Researcher: A glutamate ringed by the binder's positive charges marks this site on the target, a MazF family transcriptional regulator.

The target sequence: MMPKPQSGEIWLVRFPFSDLTSAKLRPALILAVHQEEVIIVGIFSKIPAGGLQNSWVLIKNSDAQFAQTGLKKTSLIRTDKIATVSTSVFQRKLGNLSPDLSIKVQKALKIALNLV

The starting minibinder: DISKESFFILTVDKEGNVTAVMLPNGQILIYKGKTMKEVILNIDLEKLPKKARRKMKRLRELIKELQ

Co-folded model of the target and the binder:
């Protein structure tokens, strides 16, 4: 029986975060679940030069909480790339965030949504 | 096959402008604004297909929970 996706989980999804015409397999963080409708943000392994924005959360492969994420390398959670999707885009669960990282994501998301 | 899925994307460009793109049932709808909050709250739900309308409502619910 396949487990239902839950908030705070990281899943491999087939979704076009970067452009509209192609979907690559990419990690995504689940923010909220409403039956078959799920709100996600993209996770990216390319780290832009010139510093990080306050709406982004860095997960270093050296962090103690990295292993539980199931990510393969240092990655960037971009809360300024939000999508609402059907569960059909989910391929498999990779892992989940720690409580500490989840707090950072909530703060970053409020910044991205102009709520602070 | 993703072109047949109903979904909604919000992203911020290099200049700080927000673009919302929806692909409900293979149709591309583009909305622009200065902030994600503005785009999410100001899209006219009556002009959206039913599946896209539901997905936008979920985003609006998230904003309420975060406030």

Modeller: That is target Glu37. All structures and outcomes here are predictions, and experiments might show otherwise.

Researcher: Binder Leu23 grazes target Leu20, and binder Lys37 rests on target Leu115. In which direction do L23V and K37W push binding?

Modeller: Downward, by prediction. The variant has no reliable placement, so contacts cannot show which change is responsible.

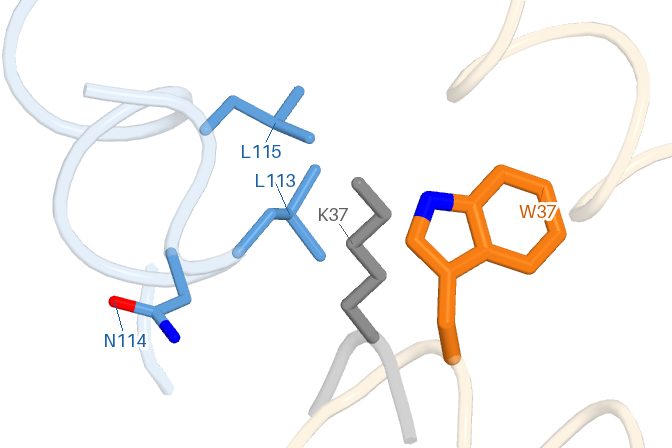
K37W beside target Leu113, Asn114 and Leu115, with the old side chain gray, the new orange and target residues blue. Dashes in these pictures mark polar contacts in a single prediction; the discussion ignores those that don't recur across predictions.

Researcher: Binder Met36 nestles against target Asp80, Ile82, Ala112 and Leu113; Arg54 pairs with target Glu37; Leu59 brushes target Ile39 and Thr84. Can I order M36H, R54H and L59N without losing binding?

Modeller: No, predicted binding drops sharply, with no dependable pose. Polar side chains may suit this largely greasy surface poorly.

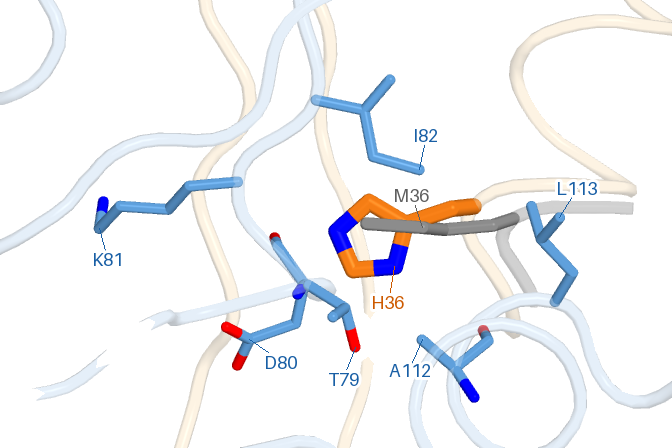
M36H, overlaid on the earlier pose, near target Asp80, Ile82 and Leu113.

Researcher: Binder Lys51 skims target Glu37, and Leu62 leans on target Ile39. Would K51M with L62K raise or lower binding?

Modeller: Lower it greatly, the predictions say. The pose is uncertain, but burying a charge against isoleucine is plausibly costly.

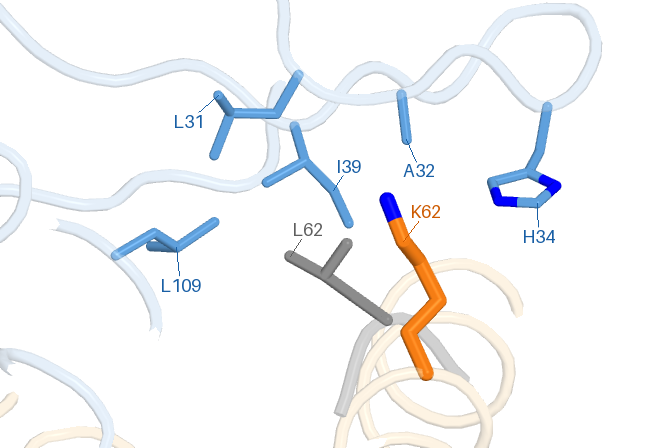
L62K, overlaid on the earlier pose, near target Leu31, Ile39 and Leu109.

Researcher: Binder Glu5 hydrogen-bonds to target Ser88, while Lys55 pairs with target Glu37 and touches Thr84 and Val85. With E5D and K55M, does the binder hold on differently?

Modeller: Not really; predicted binding is similar, so the parent sequence stays. Asp5 keeps the hydrogen bond and Met55 touches the same neighbours, perhaps offsetting the lost salt bridge.

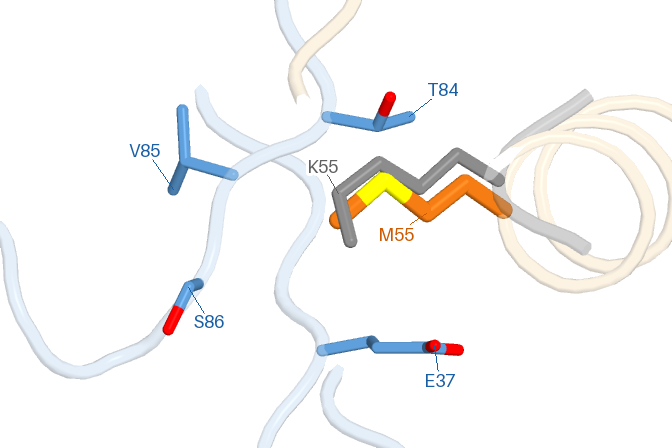
K55M beside target Glu37, Thr84 and Val85.

Researcher: Binder Ile9 lies against target Phe15 and Pro16, and Thr11 hydrogen-bonds to target Lys81. Would I9K with T11E mature affinity?

Modeller: Yes, predicted affinity rises, and both enter the parent sequence. Lys9 touches target Phe15 and Ala83 and bonds to Pro16's backbone; Glu11 forms a salt bridge with target Lys81. Charge pairing may help, as may new backbone hydrogen bonds, including binder Val12 to target Asp80.

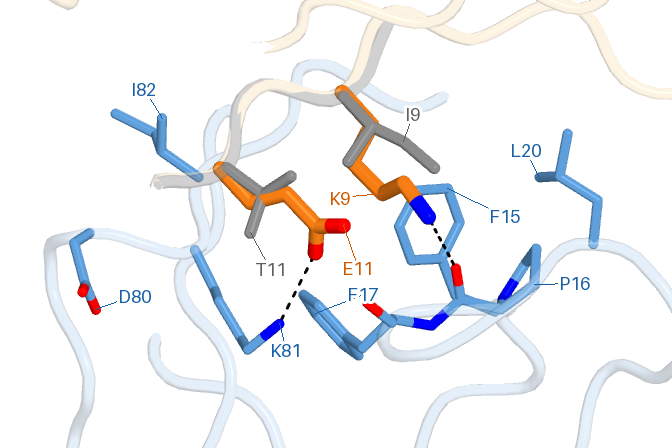
I9K and T11E beside target Phe15, Pro16 and Lys81.

Researcher: K9N replaces that new lysine, and L62E the leucine against target Ile39. Which way does binding move?

Modeller: Steeply downward in the predictions, without a credible pose. Asparagine may lack lysine's reach, and position 62 again puts charge against a hydrophobic surface.

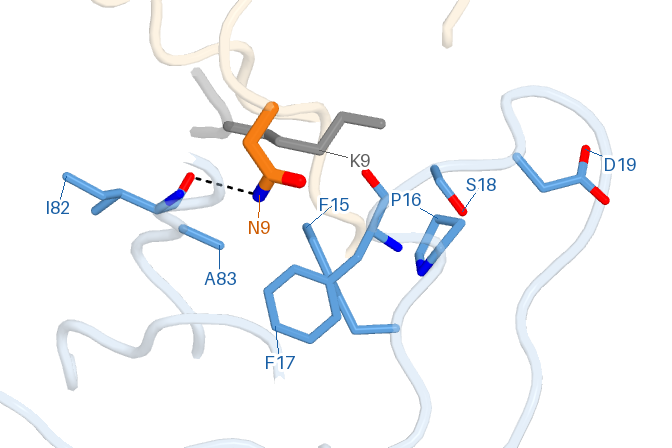
K9N near target Phe15, Pro16 and Ala83.

Researcher: Binder Met36 now also bonds through backbone to target Asn114; Arg58 pairs with target Glu37 and touches His34, Ile39 and Thr84. Can I safely order M36N with R58G?

Modeller: No, expect much weaker binding. No clear pose emerges; asparagine may forfeit methionine's packing, and glycine may loosen the helix.

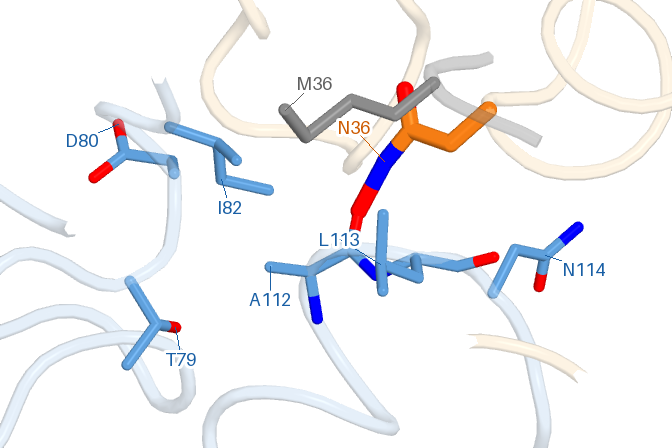
M36N near target Ile82, Ala112 and Asn114.

Researcher: Binder Phe8 pairs backbones with target Thr84, Leu23 lacks steady contact, and Leu59 meets target Ile39 and Ile82. Relative to the parent sequence, would F8I, L23V and L59F raise or lower binding?

Modeller: Raise it substantially, by prediction, and all are kept. Ile8 retains the backbone bond, Phe59 additionally reaches target Ala83 and Thr84, and binder Arg58 gains a hydrogen bond to target His34. The ring may fill space better, but no change is isolated.

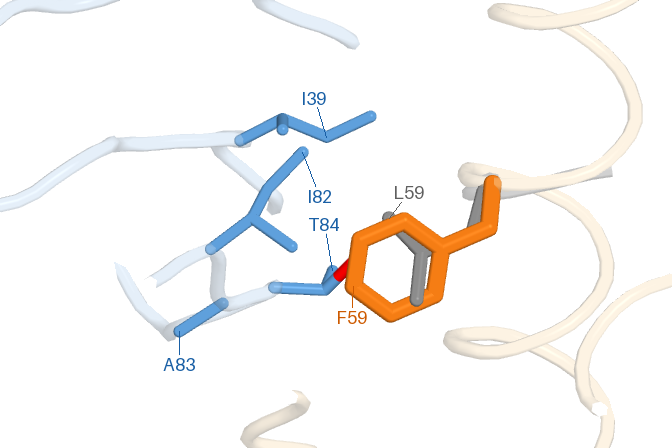
L59F beside target Ile39, Ile82, Ala83 and Thr84.

Researcher: Binder Phe7 touches target Phe15, Leu20 and Val85. If we swap in F7R, plus F59W at that newly covered patch, does the grip change?

Modeller: Yes, the modelled grip weakens greatly, and placement is unclear. Arginine may suit those nonpolar neighbours poorly, and tryptophan may be too bulky.

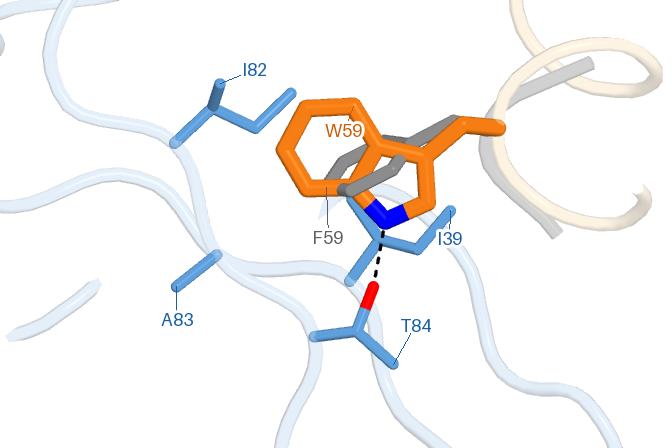
F59W near target Ile39, Ile82 and Thr84.

Researcher: Would F7G, removing that same Phe7 ring, mature affinity alongside I8T, at the backbone link to target Thr84?

Modeller: No, computed affinity erodes. Thr8 keeps the link, but Gly7 only grazes the target, suggesting that strand pairing cannot replace side-chain packing.

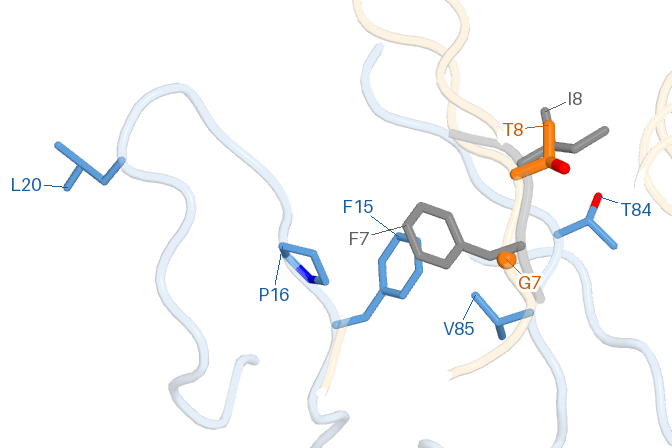
F7G and I8T beside target Phe15, Thr84 and Val85.

Researcher: Binder Leu10 touches target Ile82 and bonds to its backbone; Ile28 contacts target Leu20. Where do L10S and I28V push binding?

Modeller: Far downward, as modelled. The backbone bond and Leu20 contact survive, but Ser10 loses the packing, and binder Met36 loses target Asp80, Ile82 and Ala112. Leu10 may brace a shared hydrophobic cluster.

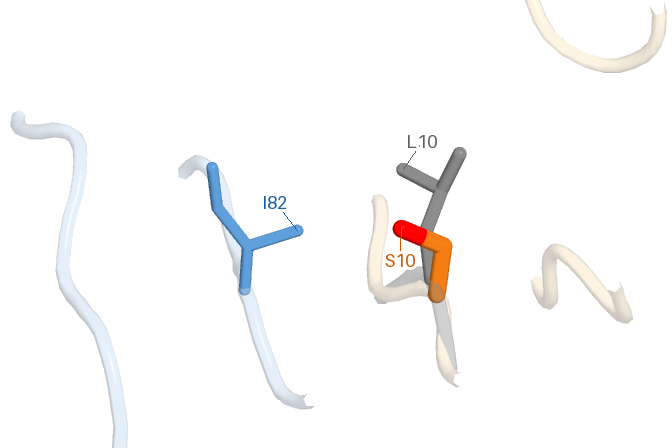
L10S beside target Ile82.

Researcher: Binder Met36 and Phe59 both touch target Ile82, while Lys55 engages target Glu37 and Thr84. Can I order M36G, K55T and F59M without worry?

Modeller: No, a large binding loss is predicted. The pose is unresolved, though stripping away methionine's side chain could leave a cavity.

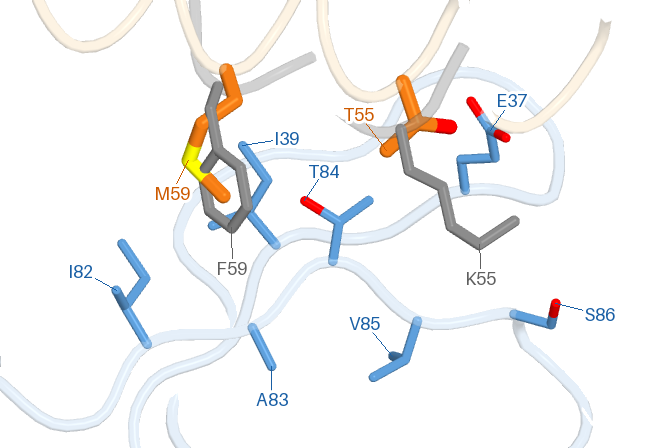
K55T and F59M, overlaid on the earlier pose, near target Glu37, Ile39 and Thr84.

Researcher: F7N replaces the ring against target Phe15; M36E and F59N replace side chains against target Ile82. Would binding rise or fall?

Modeller: It is expected to fall heavily, with no trustworthy pose. Making these positions polar together probably sacrifices much hydrophobic burial.

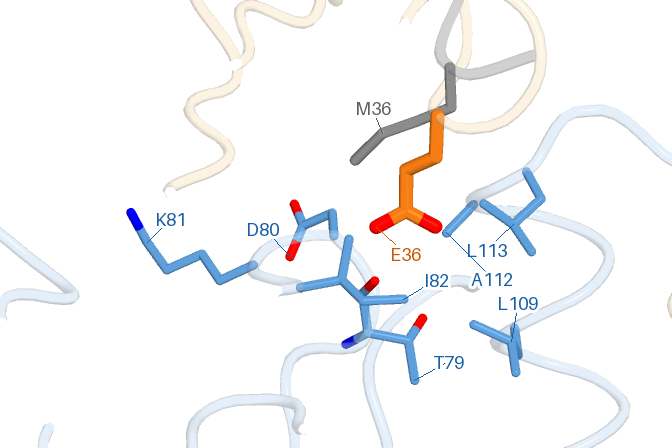
M36E, overlaid on the earlier pose, near target Asp80, Ile82 and Leu113.

Researcher: Binder Thr35 touches target Asn114, and Lys55 still pairs with target Glu37. With T35L and K55L, does the hold differ?

Modeller: Yes, the predicted hold is much weaker. Both leucines still touch those partners, but salt bridges from binder positions 55 and 11 vanish, as do some contacts with target Leu20. Since methionine is tolerated at 55, lost charge alone seems an insufficient explanation.

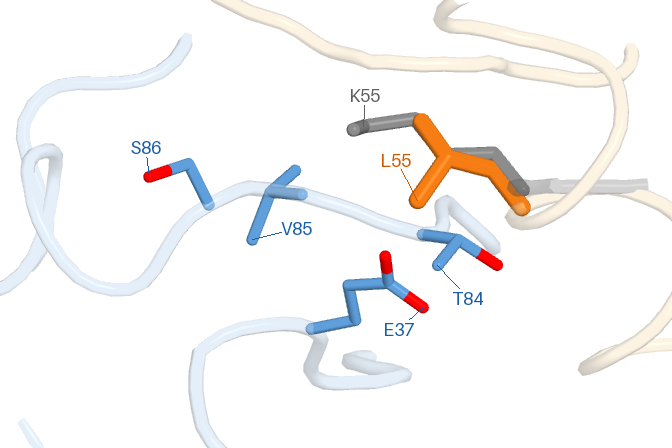
K55L beside target Glu37 and Thr84.

Researcher: Binder Met22 and Asn25 lack steady target contacts; Phe59 spans target Ile39 and Ile82 through Thr84. Would M22I, N25D and F59L mature affinity?

Modeller: No, predicted affinity stays about flat, and the parent sequence stands. Leu59 retains only target Ile39, which cautions against crediting phenylalanine alone for the earlier gain.

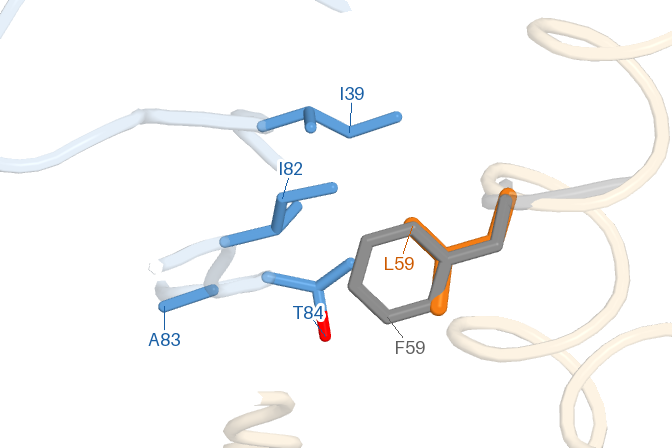
F59L near target Ile39, Ile82 and Thr84.

Researcher: Binder Phe7 sits against target Phe15 and Val85, and Glu11 pairs with target Lys81. In which direction do F7K and E11I push binding?

Modeller: Strongly downward, by prediction, leaving no settled pose. Losing aromatic packing and a charge pair together is the likely cost.

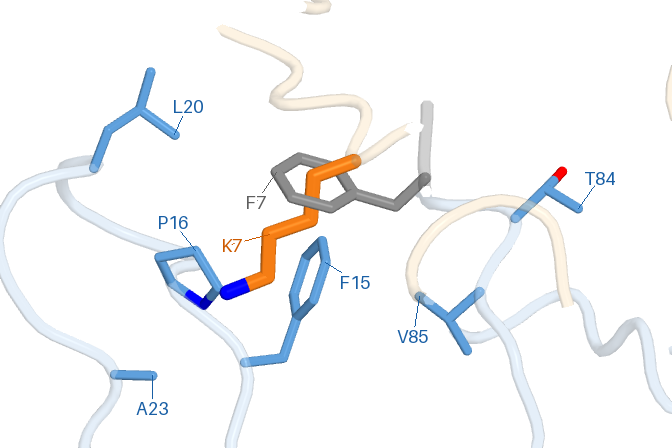
F7K, overlaid on the earlier pose, near target Phe15, Leu20 and Val85.

Researcher: Neither Pro24 nor Asn25 of the binder steadily touches the target. Can I order P24A with N25D without losing binding?

Modeller: Yes, binding is predicted to improve, and both join the parent sequence. Neither new residue makes steady contact, and some contacts with target Leu20 and Ser88 disappear, so the interface does not explain the gain.

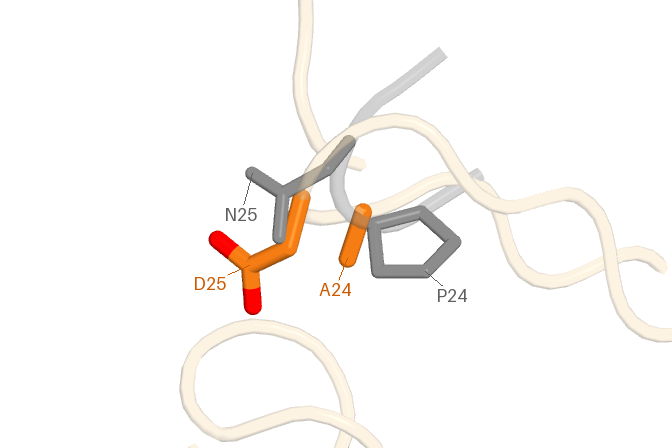
P24A and N25D, with no target residue close enough to draw.

Researcher: Binder Lys55 and Arg58 both form salt bridges with target Glu37, and Arg58 hydrogen-bonds to target His34. Would K55F with R58L raise or lower binding?

Modeller: Neither; predicted binding is about unchanged, and they are not kept. Phe55 rests on target Glu37 and Thr84, and Leu58 on target His34. Packing, including regained contacts with target Leu20, may offset the lost polar bonds.

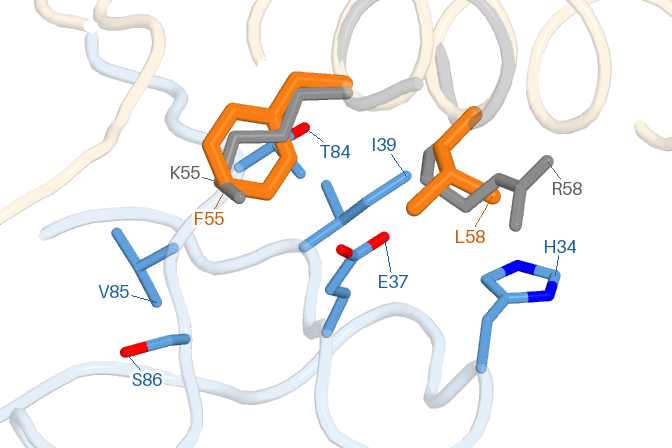
K55F and R58L beside target His34, Glu37 and Thr84.

Researcher: Which design is best overall?

Modeller: The one carrying F8I, I9K, T11E, L23V, P24A, N25D and L59F, predicted to bind far better than the start, with a confidently modelled interface.

Its sequence: DISKESFIKLEVDKEGNVTAVMVADGQILIYKGKTMKEVILNIDLEKLPKKARRKMKRFRELIKELQ

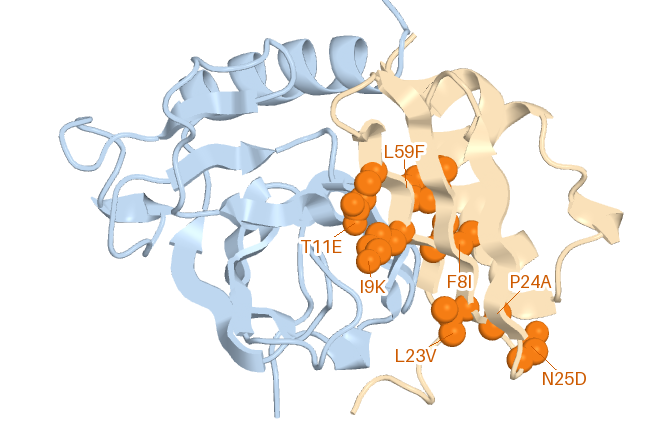
The final complex, target pale blue and binder pale orange, with side chains that differ from the start as orange spheres.

Researcher: What does this target want from a binder?

Modeller: The predictions favor a strand whose positions 8, 10 and 12 pair backbones with target Thr84, Ile82 and Asp80, surrounded by hydrophobic side chains. Binder Phe7 covers target Phe15 and Val85; binder Leu10 and Met36 gather around target Ile82; and binder Leu62, with phenylalanine or leucine at 59, meets target Ile39. Binder Lys9 and Glu11 are favored as a pair, reaching the target's Pro16 backbone and Lys81.

The salt bridges from binder positions 55 and 58 to target Glu37 look replaceable, though not every replacement fares well. The predictions argue against glycine or polar residues at 7 and 36, serine at 10, asparagine or tryptophan at 59, and either charge at 62, with the caution that each appears only alongside other changes.